# Shaping a nanobody against a Bacillales glutaredoxin family protein

The target, a glutaredoxin family protein from Bacillales: MENKKITVYFSDYCGHCANLKAWLTKKGVPFKAINTENPEVTKELKKRGVTAVPFTIIEDELTGEKDEIIGFNQKKFENICF

The starting binder, a nanobody of 120 residues: QVQLVESGGGLVQAGGSLRLSCAASGSTSGITLMGWYRQAPGKQRELVAAIDSGGIPEYGDFVKGRFTISRGNAKNTVYLQMNSLSVEDTAVYYCAARILRPDGWYPFYWGQGTQVTVSS

The predicted pose of the binder on its target:
């Protein structure tokens, strides 16, 4: 976990986003949060083919490898981070 | 840039009480949450109690009303009152602070931990 950078794209009105952020808090996991209500952010995500939140990017700081997760998939987070 | 110092742990008989204290120093202005996490050998770290900048507490499910988190006024200090302790509460208790940085990151800072041991 300690070598992972987690960035979460979220919306304030997204229940799954709130659940993900609460789960990260319970685990004591640092993260960056980017609000998709900013139109520039939504435009960037659309260019990437991402049309749903939460959208999470997990970067391994040692290897530079990135994993992407659409939605709140706790098992996938566990497998990548723990 | 944030240092956290815990105190108040120790050995206590089951049914007893302990009060933990944690003081934050350094660049504390961005703290969004302070609280306590615990870890027993072979187990994952788990939330015990946390209090946000608005004074709203959150507790782990295992607390069941036995513990109370509180914040000192302007001192960036949190206290955890632990009552009705059982052997299952034996763990290292870590103070933690979550900070919002200007670049949008929410890092966690951790204390060194204080041992709580509950004997039957």
């Amino acid at each position: 976990m300690e070598n992972k950078k987690i960035t979460v794209y979220f919306s304030d009105y997204c229940g799954h986003c709130a659940n993900l952020k609460a789960w990260l808090t319970k685990k004591g996991v640092p993260f960056k949060a980017i609000n998709t209500e900013n139109p520039e952010v939504t435009k960037e995500l659309k260019k990437r083919g991402v049309t749903a939140v939460p959208f999470t990017i997990i970067e391994d700081e040692l290897t530079g490898e990135k994993d992407e997760i659409i939605g709140f998939n706790q098992k996938k987070f566990e497998n990548i981070c723990f | 840039q944030v240092q956290l110092v815990e105190s108040g742990g120790g050995l206590v008989q089951a049914g007893g009480s302990l009060r933990l204290s944690c003081a934050a120093s350094g660049s504390t202005s961005g703290i969004t949450l302070m609280g306590w996490y615990r870890q027993a050998p072979g187990k994952q770290r788990e939330l015990v109690a946390a209090i946000d900048s608005g004074g709203i507490p959150e507790y782990g499910d295992f607390v069941k009303g036995r513990f109370t988190i509180s914040r000192g006024n302007a001192k960036n200090t949190v206290y955890l009152q632990m009552n009705s302790l059982s052997v299952e509460d034996t763990a290292v208790y870590y103070c933690a602070a979550r900070i919002l940085r200007p670049d949008g990151w929410y890092p966690f800072y951790w204390g060194q931990g204080t041992q709580v041991t509950v004997s039957s």

Numbering runs sequentially along each chain and follows no antibody scheme. The site on the target spans a helix bearing Thr25, Lys26 and Lys27, the loop of Gly28, Val29 and Pro30, and the strand residues Lys5, Phe31, Lys32 and Ala33. The binder's CDR3 loop lies along target Phe31 to Ala33, while its framework meets the helix and loop. All structures and binding outcomes here are computational predictions, and none has been measured.

## 1. p.Tyr106Phe and p.Phe108Ser

Problem: What happens when the binder's CDR3 loses a hydroxyl through p.Tyr106Phe and a ring through p.Phe108Ser?

Solution: The pair is predicted to impair binding severely. In the starting design, Tyr106 rests against target Phe31 and Ala33, and Phe108 covers target Gly28, Val29 and Pro30. The variant has no reliable bound position. Losing the ring is the larger chemical change, but the replacements are not separated here.

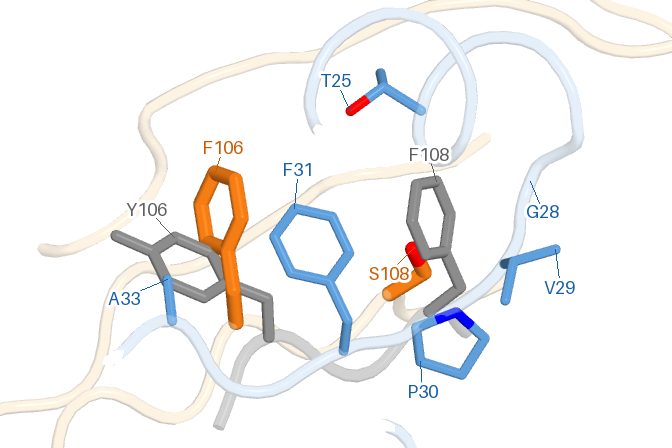
Replacements p.Tyr106Phe and p.Phe108Ser, with old side chains gray, new ones orange, and target residues including Gly28, Pro30 and Phe31 blue. These views use one predicted model apiece and draw its polar contacts as dashes; the text follows the consensus of the predictions, so the two can differ.

## 2. p.Trp105Gln and p.Phe108Met

Problem: Can flexible chains stand in for CDR3 rings, as in p.Trp105Gln with p.Phe108Met?

Solution: Predicted binding is greatly impaired, and the binder cannot be placed with confidence. Trp105 ordinarily lies against target Lys5, Phe31 and Lys32. Methionine keeps position 108 nonpolar, but neither new residue offers a broad, rigid face, which may explain the loss.

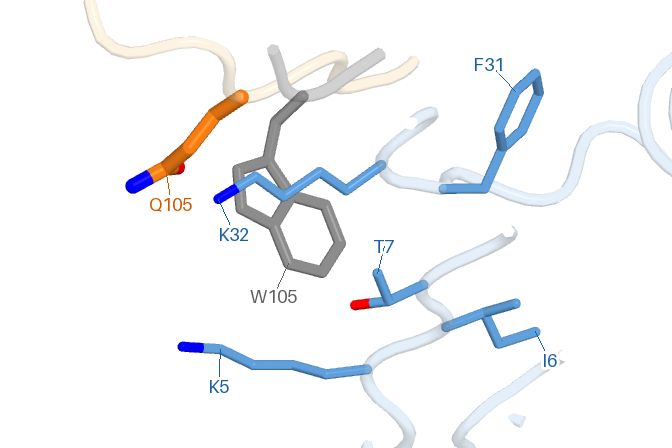
Replacement p.Trp105Gln, laid onto the earlier pose beside target Lys5, Phe31 and Lys32.

## 3. p.Glu58Ser and p.Arg98Phe

Problem: What follows from removing charges with p.Glu58Ser in CDR2 and p.Arg98Phe in CDR3?

Solution: This variant is predicted to impair binding sharply. Glu58 only grazes target Lys26, whereas Arg98 makes a hydrogen bond to target Thr25. Phenylalanine cannot supply that bond, a possible reason why no convincing complex emerges, although serine may contribute.

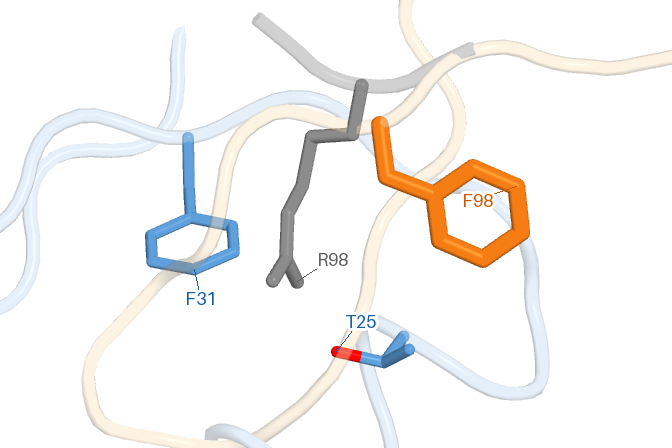
Replacement p.Arg98Phe, superimposed on the earlier pose near target Thr25 and Phe31.

## 4. p.Ser29Phe and p.Arg98Gln

Problem: How does the binder fare with p.Ser29Phe in CDR1 and p.Arg98Gln in CDR3?

Solution: They are predicted to improve binding, and both enter the best design so far. Gln98 keeps the hydrogen bond to target Thr25 and also nestles against it. Binder Phe108 gains contact with target Thr25 and loses Pro30, while framework Gln44 loses its hydrogen bond to target Lys27. A shorter, neutral side chain may suit this lysine-rich helix. Binder position 29 has no lasting contact before or after, but could share the credit.

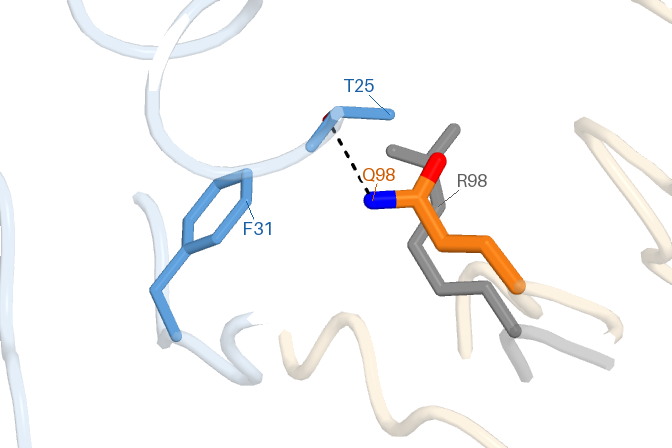
Replacement p.Arg98Gln beside target Thr25 and Phe31.

## 5. p.Leu33Thr and p.Tyr106Ile

Problem: What do the beta-branched replacements p.Leu33Thr in CDR1 and p.Tyr106Ile in CDR3 do?

Solution: They greatly impair predicted binding and leave the pose uncertain. Binder Leu33 merely brushes target Thr25, but Tyr106 both packs against the target strand and bonds backbone to backbone with its Phe31. Isoleucine could form that bond in principle, so its shape, or the CDR1 change, may be responsible.

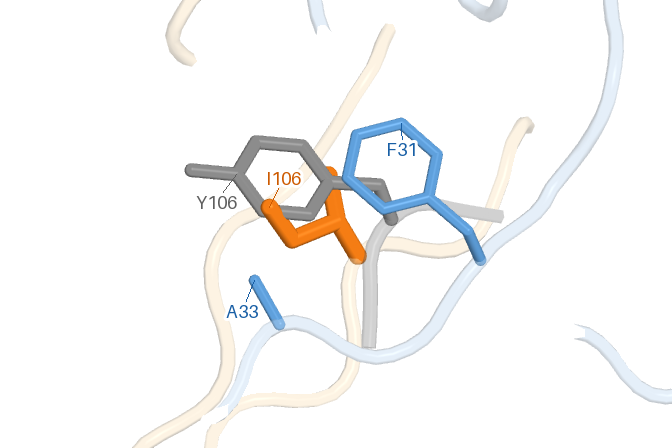
Replacement p.Tyr106Ile beside target Phe31 and Ala33.

## 6. p.Gly104Ala and p.Phe108Thr

Problem: What if one CDR3 residue grows and another shrinks, through p.Gly104Ala and p.Phe108Thr?

Solution: Binding is predicted to be much impaired, with no dependable pose. The backbone of Gly104 hydrogen-bonds to that of target Ala33, and Phe108 now covers target Thr25, Gly28 and Val29. Alanine may restrict a backbone shape that glycine allows, and threonine may be too small to cover the target loop.

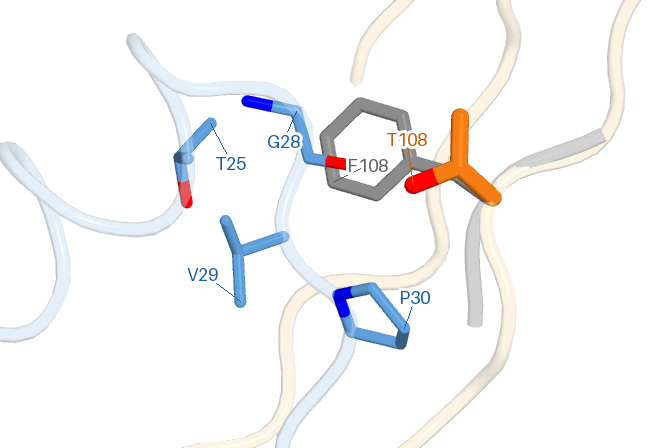
Replacement p.Phe108Thr, placed on the earlier pose with target Thr25, Gly28, Val29 and Pro30.

## 7. p.Glu58Asp and p.Phe108Ser

Problem: How do the shorter side chains of p.Glu58Asp in CDR2 and p.Phe108Ser in CDR3 perform?

Solution: The prediction is a large impairment of binding, without a settled complex. In the best design so far, Glu58 forms a salt bridge with target Lys26. Aspartate keeps the charge with less reach, while serine probably leaves target Gly28 and its neighbours poorly covered.

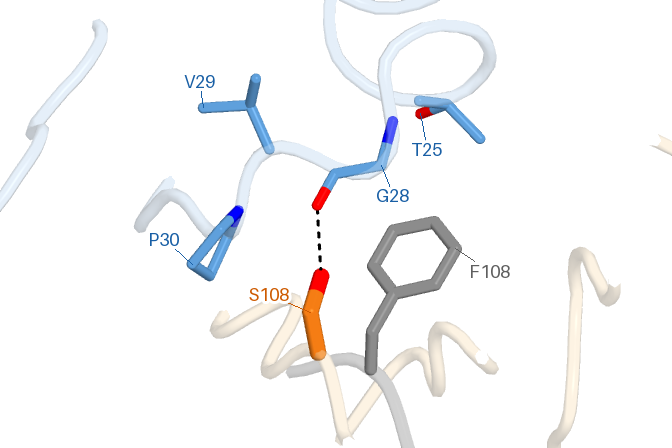
Replacement p.Phe108Ser beside target Thr25, Gly28, Val29 and Pro30.

## 8. p.Ile31Leu

Problem: Does moving a side-chain branch in CDR1, through p.Ile31Leu, make a difference?

Solution: It is predicted to improve binding, and Leu31 is carried forward. Neither isoleucine nor leucine touches the target consistently, so the contacts do not explain the gain. An effect on the binder's own loop shape is one possibility.

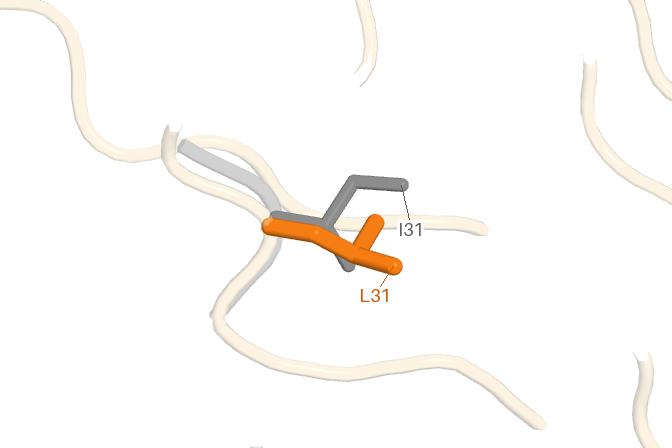
Replacement p.Ile31Leu, with no target residue near enough to draw.

## 9. p.Glu58Gln and p.Phe108Glu

Problem: What happens when p.Glu58Gln removes a negative charge from CDR2 and p.Phe108Glu adds one to CDR3?

Solution: Together they are predicted to impair binding heavily, and no trustworthy pose remains. Glutamine cannot keep the salt bridge to target Lys26. Glutamate at 108 would face target Thr25, Gly28 and Val29, none of which can balance its charge, so burying it is probably costly.

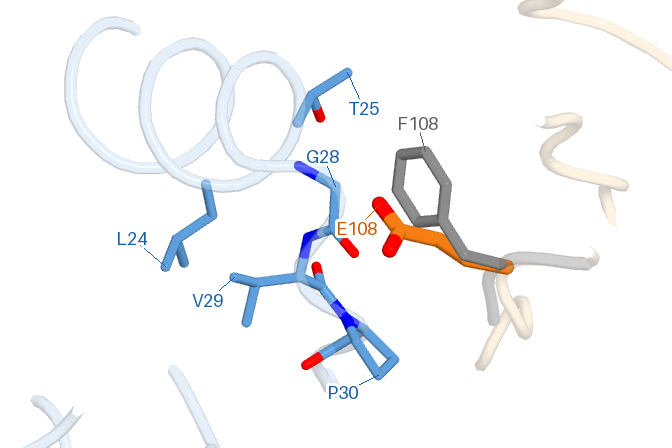
Replacement p.Phe108Glu, overlaid on the earlier pose near target Leu24, Thr25, Gly28 and Val29.

## 10. p.Trp105Tyr and p.Pro107Tyr

Problem: How does CDR3 respond to the tyrosines of p.Trp105Tyr and p.Pro107Tyr?

Solution: Predicted binding is essentially unchanged, and neither replacement is kept. Trp105 at this stage contacts target Lys5, Pro30, Phe31 and Lys32, and Tyr105 retains all but Lys5. Position 107 skims target Pro30 either way. A smaller aromatic ring thus seems adequate at 105, at least alongside Tyr107.

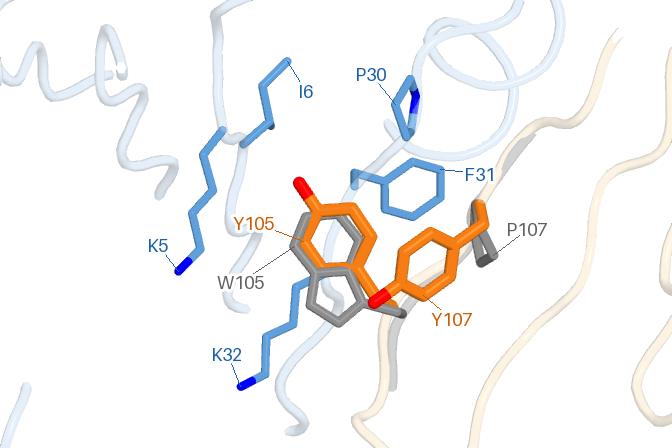
Replacements p.Trp105Tyr and p.Pro107Tyr with target Lys5, Pro30, Phe31 and Lys32.

## 11. p.Gln98Ala

Problem: What does trimming a CDR3 side chain to a methyl group, with p.Gln98Ala, do?

Solution: This alone is predicted to impair binding severely, leaving the binder's placement in doubt. Alanine cannot provide glutamine's hydrogen bond to target Thr25 and offers less surface to pack there. Since arginine also makes that bond and phenylalanine cannot, a polar group reaching Thr25 appears important.

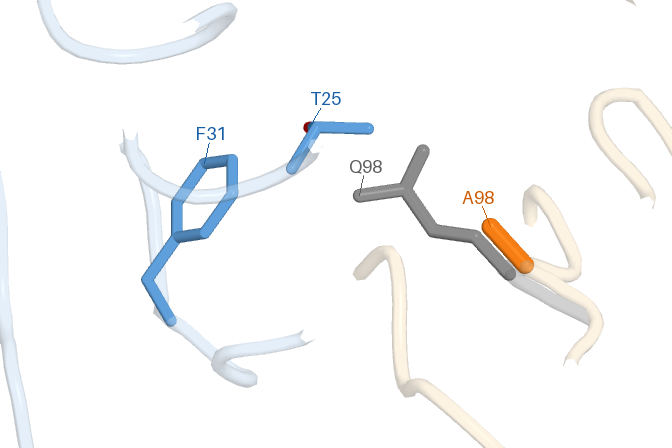
Replacement p.Gln98Ala, laid onto the earlier pose beside target Thr25 and Phe31.

## 12. p.Asp103Tyr and p.Trp105Val

Problem: Can CDR3 trade one ring for another through p.Asp103Tyr and p.Trp105Val?

Solution: The trade strongly impairs predicted binding and yields no credible pose. Asp103 hardly reaches target Lys32, whereas Trp105 spreads over that residue and its neighbours. Valine probably cannot span the same surface, and tyrosine at 103 does not rescue the design.

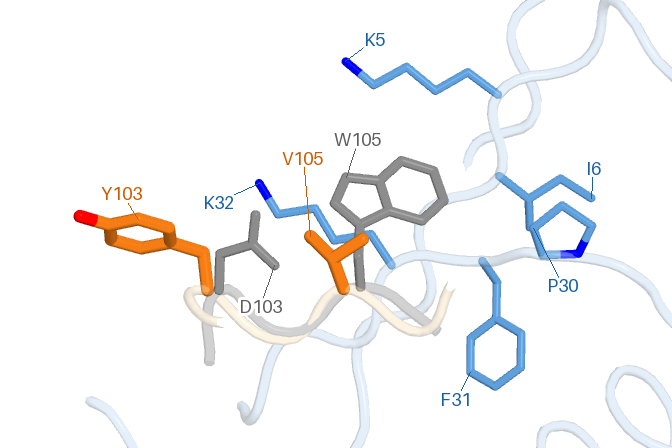
Replacements p.Trp105Val and p.Asp103Tyr near target Lys5, Pro30, Phe31 and Lys32.

## 13. p.Phe108His

Problem: How does a different aromatic ring in CDR3, from p.Phe108His, compare?

Solution: Histidine is predicted to impair binding greatly, and the complex becomes uncertain. This variant isolates position 108. Target Gly28 has no side chain, so a flat ring can lie close to the backbone there, alongside Thr25 and Val29. Histidine is flat too, but apparently too small or too polar.

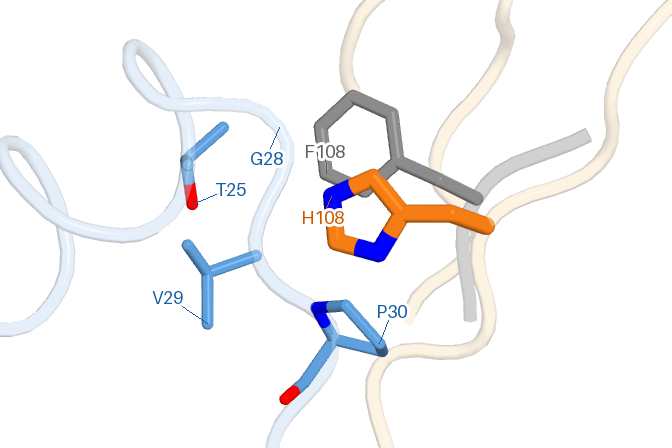
Replacement p.Phe108His beside target Thr25, Gly28, Val29 and Pro30.

## 14. p.Glu58Leu and p.Tyr106Gln

Problem: What comes of pairing p.Glu58Leu in CDR2 with p.Tyr106Gln in CDR3?

Solution: The pair is predicted to impair binding, though not drastically. Leu58 loses the salt bridge to target Lys26. Gln106 preserves the backbone bond and packing with target Phe31 but lets go of Ala33, and binder Gln98 no longer packs against target Thr25. The pose can therefore survive without a ring at 106, and any of these losses could explain the decline.

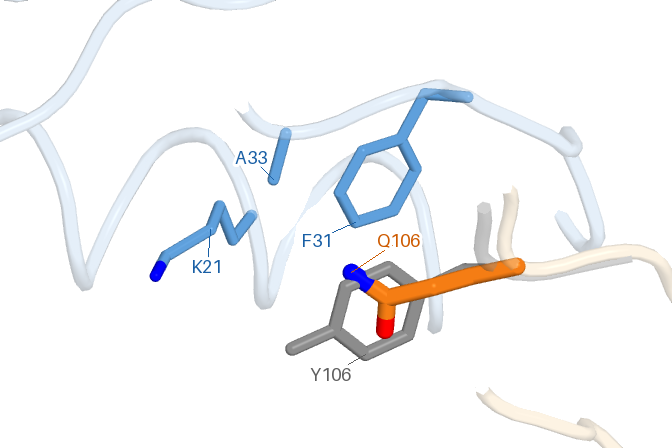
Replacement p.Tyr106Gln with target Lys21, Phe31 and Ala33.

## 15. p.Trp105Val and p.Tyr106Leu

Problem: What if neighbouring CDR3 rings become aliphatic, through p.Trp105Val and p.Tyr106Leu?

Solution: A major impairment of binding is predicted, with no well-defined pose. Between them, the original rings cover target Lys5 and the stretch from Pro30 to Ala33. Both new residues are hydrophobic, which suggests that this surface also requires size and shape.

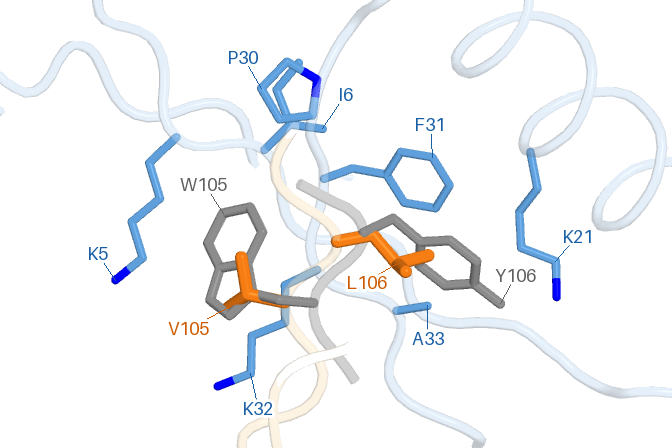
Replacements p.Tyr106Leu and p.Trp105Val near target Lys5, Lys21 and Pro30 through Ala33.

## 16. p.Trp105Gln and p.Tyr106Leu

Problem: Does the result differ when polar p.Trp105Gln accompanies p.Tyr106Leu?

Solution: Predicted binding is again badly impaired relative to the best design so far, and the pose is unresolved. Glutamine could hydrogen-bond to target Lys5 or Lys32, but probably cannot replace tryptophan's packing against them. Leu106 occurs in both variants and may share the blame.

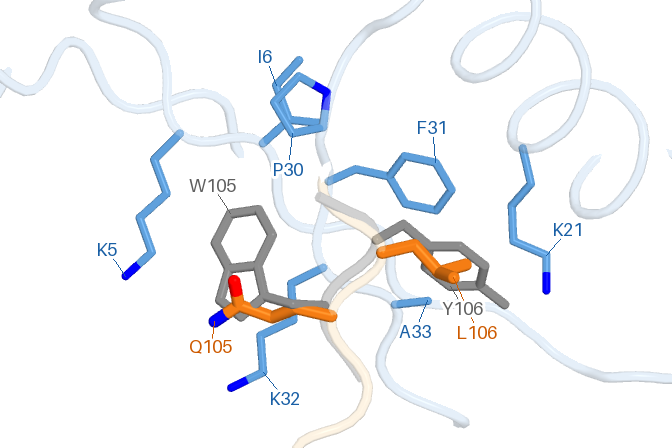
Replacements p.Trp105Gln and p.Tyr106Leu, set on the earlier pose with target Lys5, Phe31, Lys32 and Ala33.

## 17. p.Trp105Lys

Problem: What does a long, positively charged side chain do in CDR3, as in p.Trp105Lys?

Solution: By itself it is predicted to impair binding steeply, and no reliable complex is found. The replacement removes the ring lying on target Pro30 and Phe31 and brings a like charge toward target Lys5 and Lys32. Lost packing and repulsion are both plausible causes.

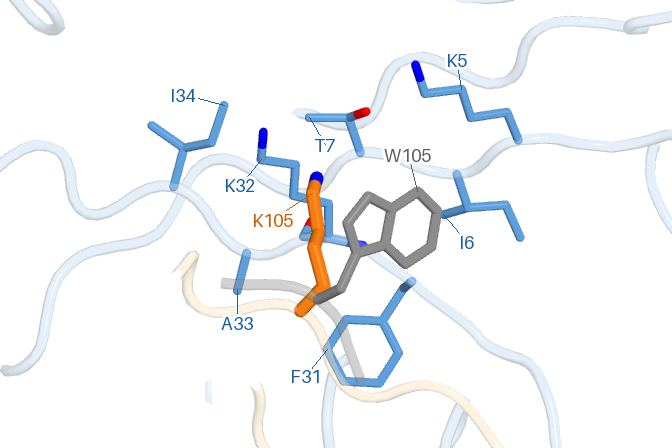
Replacement p.Trp105Lys, superimposed on the earlier pose near target Lys5, Phe31 and Lys32.

## 18. p.Trp105Gln and p.Phe108His

Problem: How do p.Trp105Gln and p.Phe108His behave together in CDR3?

Solution: They are predicted to impair binding profoundly, with the binder's position left unclear. Trp105 normally packs against the target's strands and Phe108 against its helix and loop. His108 is already damaging alone, so this says little about glutamine except that it does not compensate.

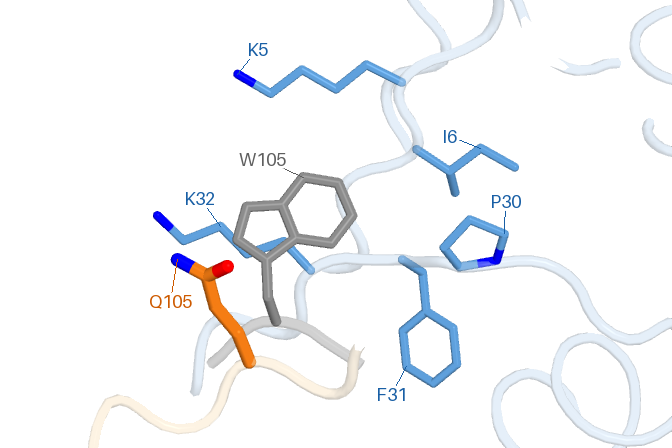
Replacement p.Trp105Gln, overlaid on the earlier pose with target Lys5, Pro30, Phe31 and Lys32.

## 19. p.Arg101Tyr and p.Pro107Ile

Problem: What happens when CDR3 gives up a charge and a proline through p.Arg101Tyr and p.Pro107Ile?

Solution: The pair is predicted to improve binding greatly, and both replacements are kept. Position 101 has no persistent target contact before or after, and isoleucine, like proline, only brushes target Pro30. The contacts thus leave the gain unexplained. Less positive charge near a lysine-rich site might help, as might a strand-favoring residue at 107, but neither is tested alone.

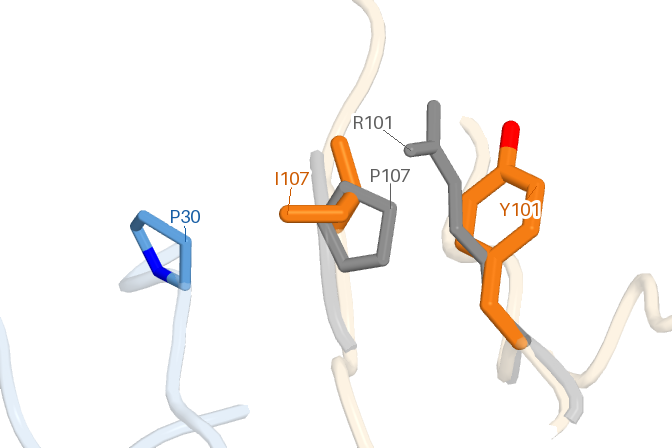
Replacements p.Pro107Ile and p.Arg101Tyr with target Pro30.

## What this target wants from a binder

The best design overall is variant 19, which carries p.Ser29Phe, p.Ile31Leu, p.Arg98Gln, p.Arg101Tyr and p.Pro107Ile. It is predicted to bind far better than the starting nanobody, and its interface is modelled with confidence.

Its sequence: QVQLVESGGGLVQAGGSLRLSCAASGSTFGLTLMGWYRQAPGKQRELVAAIDSGGIPEYGDFVKGRFTISRGNAKNTVYLQMNSLSVEDTAVYYCAAQILYPDGWYIFYWGQGTQVTVSS

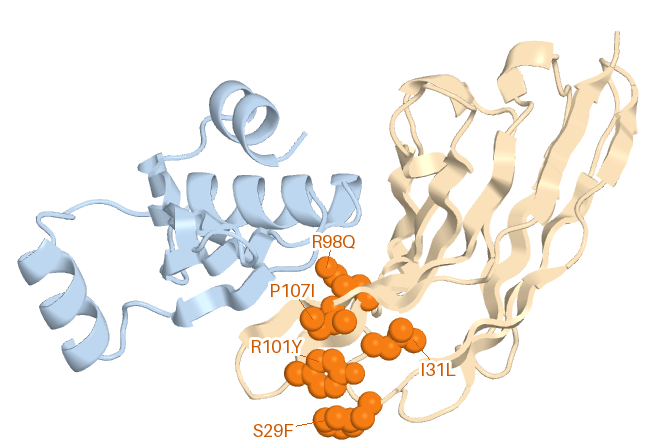
The whole final complex, with the target pale blue, the binder pale orange, and side chains that differ from the start as orange spheres.

The predictions favor a CDR3 that pairs with the target's strand, with the backbones of binder Gly104 and Tyr106 bonded to target Ala33 and Phe31, respectively. The framework, untested by these replacements, completes the interface. Tyr37 and Arg45 hydrogen-bond to the target backbone at Thr25 and Gly28, respectively, while Leu47 rests on target Lys26, and Tyr37 and Trp110 on target Gly28.

Among side chains, the predictions favor a hydrogen-bonding residue such as glutamine at 98 for target Thr25, and phenylalanine at 108 over target Thr25, Gly28 and Val29. They favor tryptophan or perhaps tyrosine at 105 against target Phe31 and Lys32. Tyrosine is the best-supported choice at 106, although that position is never changed alone.

They argue against alanine at 98, lysine at 105 and histidine at 108, and paired replacements suggest avoiding nonaromatic residues at 105 and 108 generally. With those anchors preserved, the predictions favor exploring CDR1 and CDR3 positions that make little or no contact with the target.